Interviewer: The target is a DUF4406 domain-containing protein from Gordonia.

Target sequence: MAAHRIYISGPMTGYPSFNFPAFEQAANMLRAIGYDVVSPHEFGEEGEGKSWADYLREDLIAMLDGCTAVATLTGWEESRGAQLEVHVASALEMRVERLEWWAAQPVFGSAV

Starting binder: SPEDEEFEAEIRGYDRALDALEEVLPAVREELARDDTEETREMIEVLVDIIALLKKKKAARKAAFAQ

Modelled complex:
């Protein structure tokens, strides 16, 4: 499998701890395989009083800045933000697959 | 040439994404007119901003290719 910079897309609002454990687990799994990973849970709370729109905008900008693929988390279909991310990624012909599909790929990175 | 083909494919990609977003935007504006919620207002803000971003990236790609 060719190397990718994978954006992790999934629900955050309405989940305990903004679903950070699921994002963290996904990022760890994909990095262990050898992928470069961009995940919203790692962006941090660097602004004061950011709205939902502010976060989604920043997420989409990060995805559009060099990501070539998307890994979706359970529940993404019910999240308007994740749906928009997948919609844009698909229109740009990025590879979009569920996390489980990516996790089943052979290890290939030089993570010695 | 391979460079011309790659450029044209990238421009078509931007156009596809812009078309997709610009199709979604009227639907969300109609939703706002029926049920004015903060979530719907915020979705419109994001759509407008991402459309503008993609137009900017497309223009930058064209400018870079022209050099």
């Amino acid at each position: 499998m060719a190397a990718h910079r994978i954006y992790i897309s999934g629900p955050m609002t309405g989940y305990p701890s903004f679903n950070f454990p699921a994002f963290e687990q996904a990022a760890n799994m994909l990095r262990a395989i050898g992928y470069d990973v961009v995940s919203p849970h790692e962006f941090g709370e660097e602004g004061e009083g950011k709205s939902w729109a502010d976060y989604l905008r920043e997420d989409l900008i990060a995805m559009l800045d060099g990501c070539t693929a998307v890994a979706t988390l359970t529940g993404w279909e019910e999240s308007r933000g994740a749906q928009l991310e997948v919609h844009v990624a698909s229109a740009l012909e990025m590879r979009v697959e569920r996390l489980e599909w990516w996790a089943a790929q052979p290890v290939f990175g030089s993570a010695v | 040439s391979p460079e011309d083909e790659e450029f044209e494919a990238e421009i078509r990609g931007y156009d596809r994404a812009l078309d997709a977003l610009e199709e979604v935007l009227p639907a969300v504006r109609e939703e706002l007119a029926r049920d004015d919620t903060e979530e719907t207002r915020e979705m419109i803000e994001v759509l407008v901003d991402i459309i503008a971003l993609l137009k900017k990236k497309k223009a930058a790609r064209k400018a870079a290719f022209a050099q």

Designer: All structures and binding effects here are computed estimates that would need experimental confirmation.

Interviewer: The first trial changes binder Glu42 to Arg. Is that a predicted improvement or regression?

Designer: A regression. Glu42, on the binder's second helix, rests against target Trp52 and Ala53. Arginine keeps only Ala53, and losing the broad tryptophan surface may be the cost.

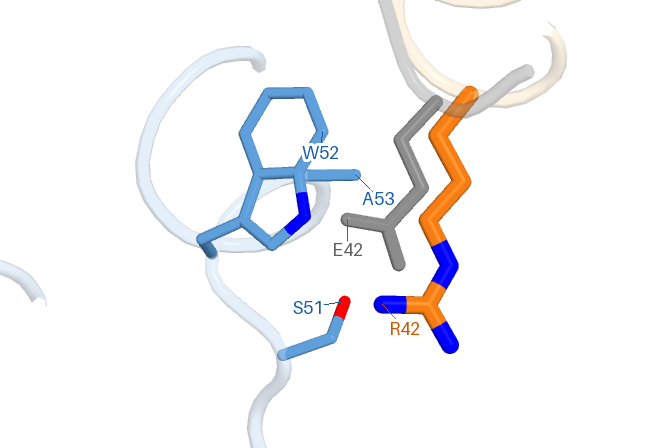
Glu42 to Arg near target Trp52 and Ala53, with the old side chain gray, the new one orange and target residues blue. Throughout, dashed lines are the polar contacts of just the one model drawn; the description keeps to bonds found in a majority of the models.

Interviewer: Is Arg16 to Lys, on the first helix, predicted to bind more strongly?

Designer: Yes, and it becomes the running best. Lysine keeps the salt bridge to target Glu93, though not arginine's packing against it. Elsewhere, binder Glu45 pairs with target Arg57 and binder Ile50 reaches target Ile61, while binder Ala20 stops packing against target His87. The benefit may be indirect.

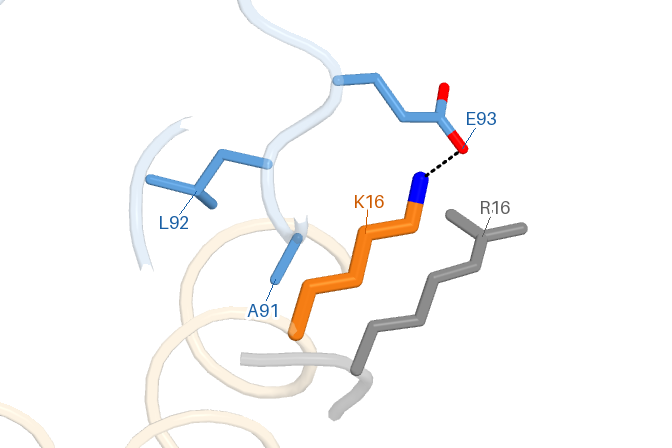
Arg16 to Lys near target Ala91, Leu92 and Glu93.

Interviewer: Would Ala17 to Arg, Ile50 to Val and Leu53 to Ala together bind better or worse?

Designer: Better, by prediction, and all three enter the running best. Arg17 keeps alanine's contact with target Leu92, and also lies against target Leu64 and hydrogen-bonds to its backbone. Val50 retains target Ile61 but gives up Arg57 and Leu60, while position 53 loses its contact with Ile61.

Binder Ala20 now meets target Ala91 and Leu92, and binder Leu21 meets Leu64, although Lys16 loses its salt bridge. Smaller side chains may let the helices settle differently, but no single mutation can take the credit.

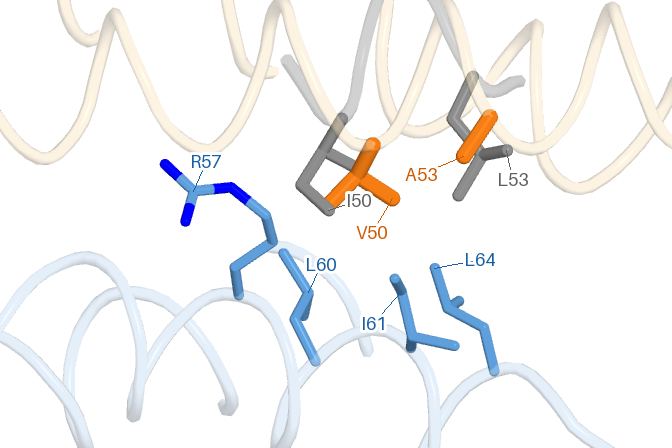
Ile50 to Val and Leu53 to Ala near target Arg57, Leu60, Ile61 and Leu64.

Interviewer: Do Gly13 to Thr, Ala20 to Leu and Val46 to Ile leave predicted affinity intact?

Designer: No, it drops sharply. Position 13 makes no lasting contact either way, Leu20 loses target Ala91, and Ile46 touches target Ala53, Leu56 and Arg57 as valine does. The first helix gains polar contacts but loses packing against target Leu64, His87 and Val88, suggesting that added bulk disturbs the fit.

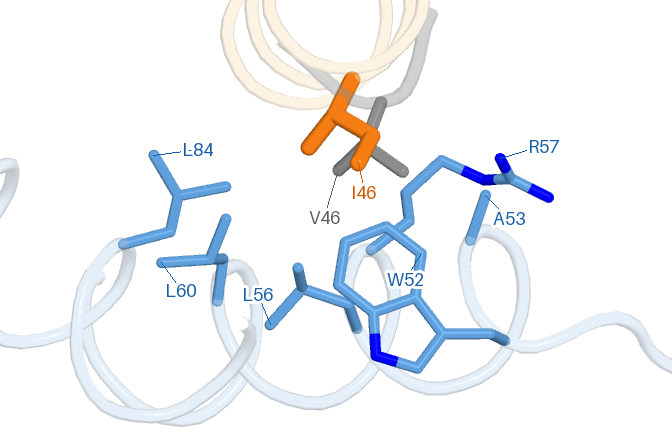
Val46 to Ile near target Trp52, Ala53, Leu56 and Arg57.

Interviewer: Does Val46 to Ile alone help or hurt predicted binding?

Designer: It hurts badly. The target partners are unchanged, so the contacts don't explain it. This spot on the second helix may have no room for an extra carbon.

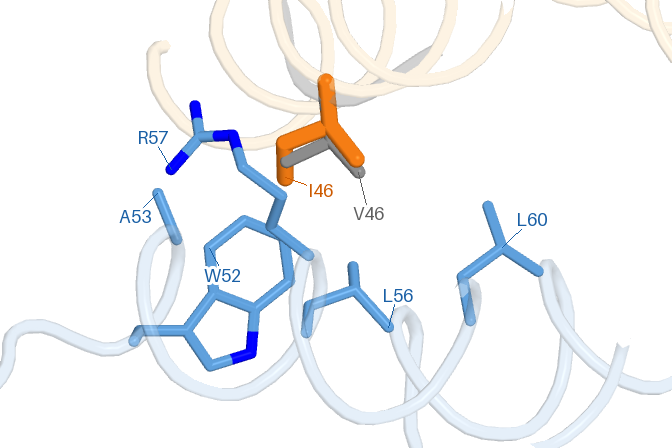
Val46 to Ile near target Ala53, Leu56 and Arg57.

Interviewer: Is returning Lys16 to Arg a predicted improvement or regression?

Designer: Neither; it performs on par, so lysine stays. Both merely graze target Leu92. With the bridge to target Glu93 gone, the choice seems to matter little now.

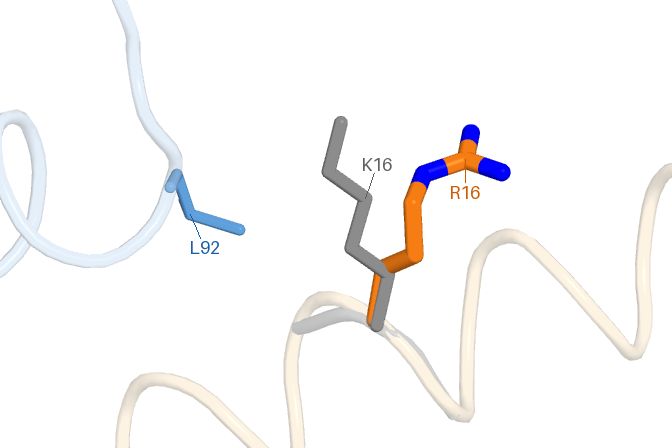
Lys16 to Arg near target Leu92.

Interviewer: Is Lys57 to His, late in the second helix, predicted to bind more strongly?

Designer: No, it appears comparable. Lysine only brushes target Ile61, and histidine makes no lasting contact, so there is probably little to lose.

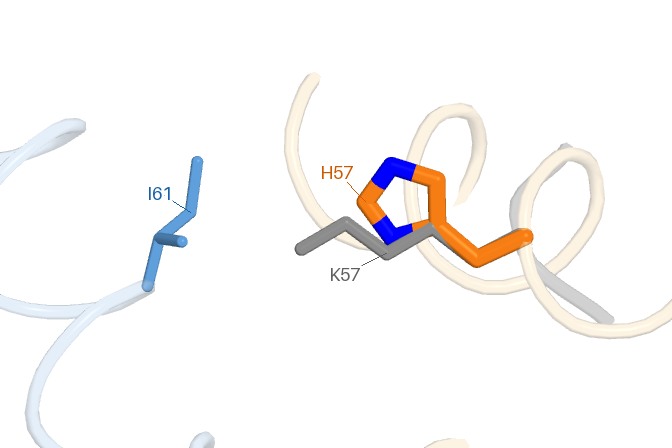
Lys57 to His near target Ile61.

Interviewer: Would Ala20 to Leu alone bind better or worse than the running best?

Designer: Much worse, in the model. Alanine nestles against target Ala91 and Leu92. Leucine keeps only Leu92 and the binder shifts, bringing its Val50 against target Arg57. A methyl group probably allows a close approach that leucine blocks.

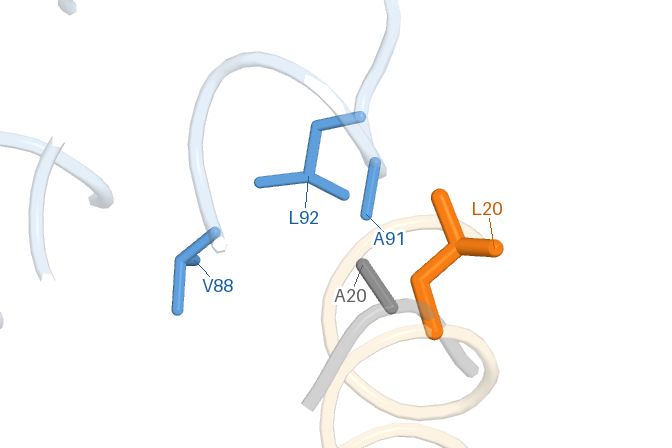
Ala20 to Leu near target Val88, Ala91 and Leu92.

Interviewer: Does Leu21 to Ile, next door, preserve predicted affinity?

Designer: Yes, though it isn't kept. Isoleucine holds target Val88 but loses Leu64, and binder Val50 slips off target Ile61. A similarly sized hydrophobic side chain apparently suffices.

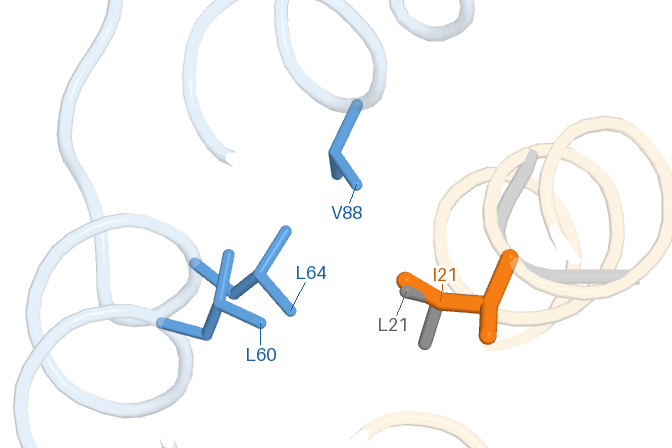
Leu21 to Ile near target Leu60, Leu64 and Val88.

Interviewer: Does Ile51 to Lys help or hurt in the prediction?

Designer: Neither. This second-helix position has no lasting target contact with either side chain, which probably explains why it accepts a charge.

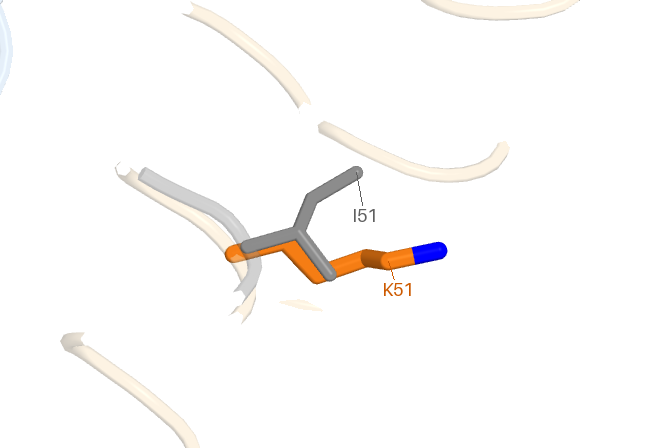
Ile51 to Lys, with no target residue close enough to be drawn.

Interviewer: Are Leu18 to Ile, Val28 to Phe and Val46 to Ile together a predicted improvement or regression?

Designer: A large regression. Position 18 stays out of contact, Phe28 presses on target Leu84 where valine only skims it, and Ile46 adds target Trp52. More contact needn't mean a better fit, and Ile46, so damaging alone, could account for the result.

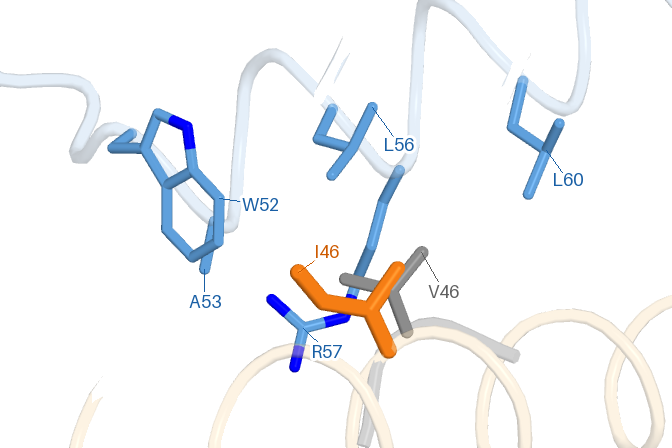
Val46 to Ile near target Trp52, Ala53, Leu56 and Arg57.

Interviewer: Is the variant with Glu8 to Ala, Lys16 to Arg and Val28 to Phe predicted to bind more strongly?

Designer: No, it appears weaker. Position 8 stays off the target, Arg16 still grazes target Leu92, and Phe28 gains packing against target Leu84 and His87. Since Arg16 alone is neutral, suspicion falls on the bulky ring or the lost glutamate, but neither is isolated.

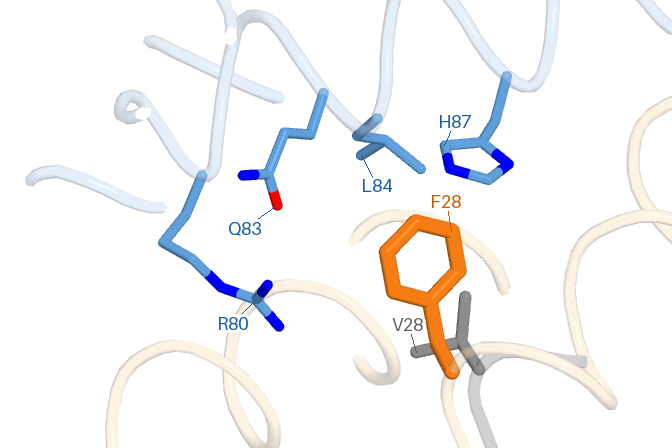
Val28 to Phe near target Arg80, Leu84 and His87.

Interviewer: Would Glu45 to Ile bind better or worse?

Designer: About the same, by prediction. The salt bridge to target Arg57 gives way to a glancing touch. Binder Asp49 also pairs with that arginine, which may make Glu45 dispensable.

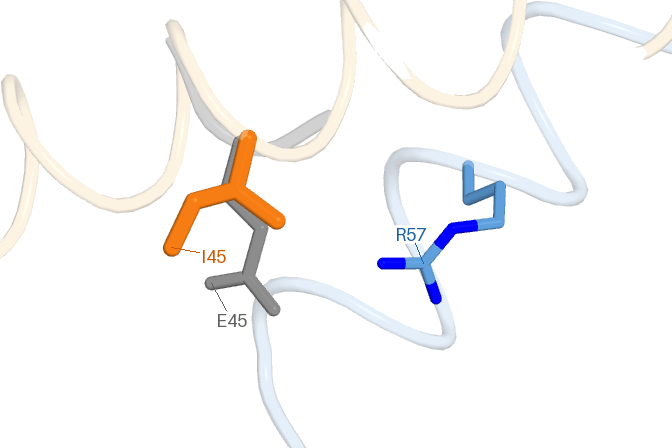
Glu45 to Ile near target Arg57.

Interviewer: Does Glu39 to Asp leave predicted affinity intact?

Designer: Yes. Glutamate, early in the second helix, lies against target Trp52 and Arg80. The shorter aspartate loses Trp52 but keeps a negative charge beside Arg80, which may be enough.

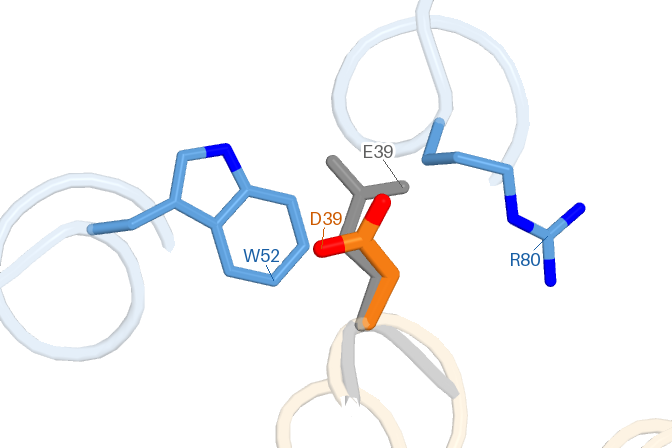
Glu39 to Asp near target Trp52 and Arg80.

Interviewer: Do Glu38 to Pro, Lys57 to His and Lys62 to Ile help or hurt predicted binding?

Designer: They hurt. Positions 38 and 62 have no lasting target contact before or after, and His57, neutral alone, loses only a faint touch on target Ile61. The contacts offer no explanation, though proline or the new hydrophobic side chain might unsettle the second helix.

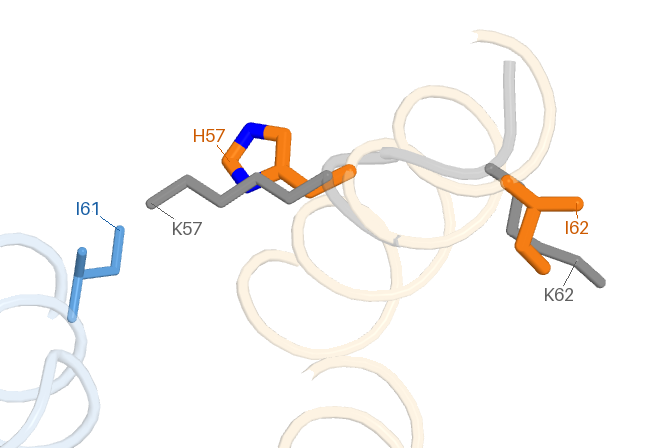
Lys57 to His and Lys62 to Ile near target Ile61.

Interviewer: Are Glu23 to Lys, Glu42 to Arg and Lys57 to Phe a predicted improvement or regression?

Designer: A large regression. Positions 23 and 57 lose light contacts with target Ala91 and Ile61, respectively. Arg42 keeps target Trp52 this time but loses Ala53, and binder Val50 gains target Arg57. Arg42 is suspect given the first trial, and replacing two acids with bases may also be unfavorable near the target's arginines.

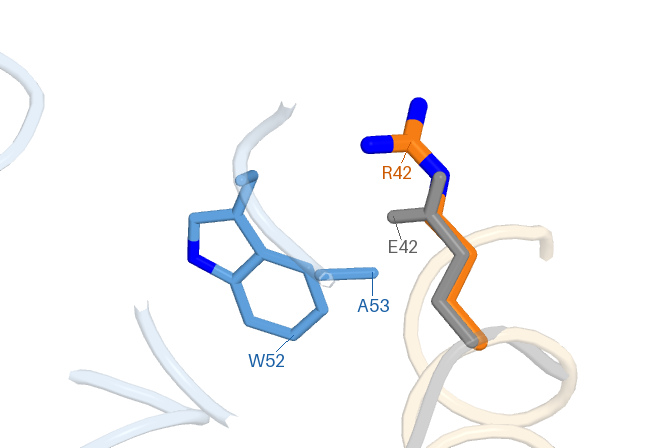
Glu42 to Arg near target Trp52 and Ala53.

Interviewer: Is Glu42 to Phe predicted to bind more strongly?

Designer: No, more weakly, although it touches target Trp52 and Ala53 just as glutamate does. Lost packing therefore can't explain every result here. Both arginine and phenylalanine add bulk and remove a negative charge, and either change could matter.

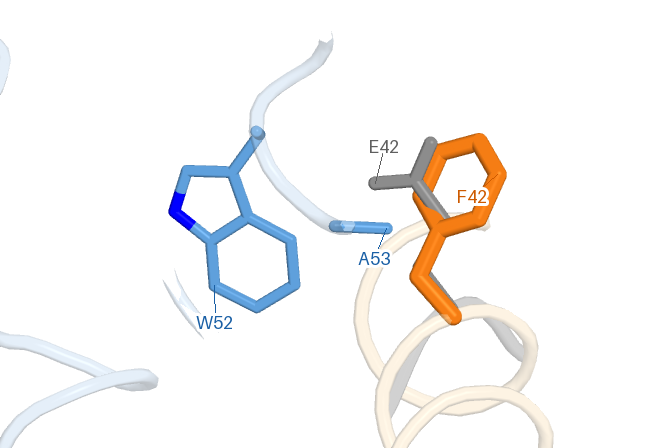
Glu42 to Phe near target Trp52 and Ala53.

Interviewer: Would Leu47 to Glu bind better or worse?

Designer: Far worse, the prediction says. Both side chains reach from the second helix to target Leu84, but glutamate puts a charge against a greasy surface, probably shedding water without finding a compensating partner.

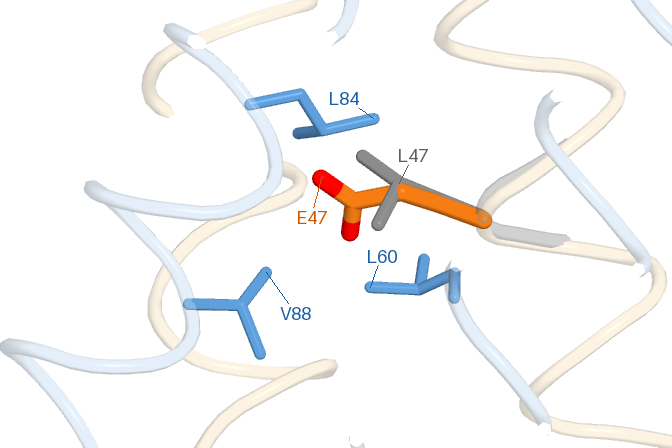
Leu47 to Glu near target Leu60, Leu84 and Val88.

Interviewer: Do Leu21 to Ala, Glu39 to Asn and Lys57 to Arg preserve predicted affinity?

Designer: No, it falls steeply. Ala21 loses target Leu64 and Val88, Asn39 keeps target Trp52 but loses Arg80, and binder Val50 leaves target Ile61. The binder's new Arg57 bridges to target Asp65, which isn't enough. The tolerated Ile21 and Asp39 suggest that hydrophobic bulk and negative charge matter at those positions, but these mutations can't be separated.

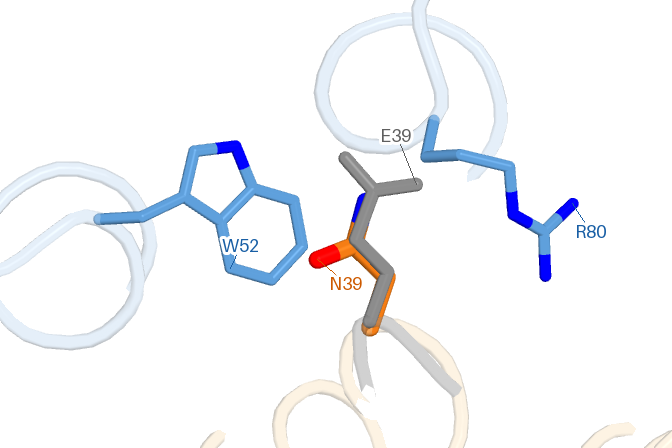
Glu39 to Asn near target Trp52 and Arg80.

Interviewer: Which design comes out best overall?

Designer: The one from the third trial, carrying Arg16 to Lys, Ala17 to Arg, Ile50 to Val and Leu53 to Ala. It is predicted to bind far better than the start, with a confidently modelled interface.

Its sequence is: SPEDEEFEAEIRGYDKRLDALEEVLPAVREELARDDTEETREMIEVLVDVIAALKKKKAARKAAFAQ

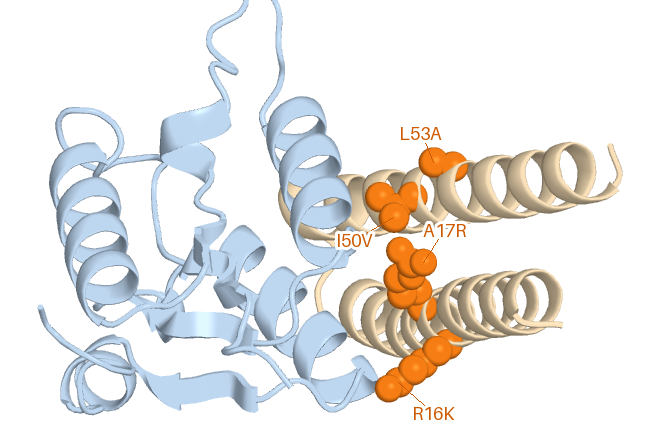
The whole final complex, with the target pale blue, the binder pale orange and side chains that differ from the start as orange spheres.

Interviewer: What does this target want from a binder?

Designer: The predictions favor two helices fitted closely to a mostly hydrophobic surface. On the binder's first helix, they favor a small Ala20 against target Ala91 and Leu92, and leucine or isoleucine at 21 against target Val88. On the second, they favor Val46 against target Ala53, Leu56 and Arg57, and a hydrophobic Leu47 against target Leu84. Arg17, reaching the target's backbone, is favored as a set with the smaller Val50 and Ala53. Binder Val24 and Met43 add packing, though neither is varied.

Acidic binder residues suit the polar parts: Glu31 and an acid at 39 by target Arg80, Asp49 by target Arg57, and Glu42 by target Trp52. Binder positions 16, 45, 51 and 57 tolerate the single changes tried. The predictions argue against extra bulk at 20 or 46, a charge at 47, arginine or phenylalanine at 42 and, less certainly, shrinking 21 to alanine.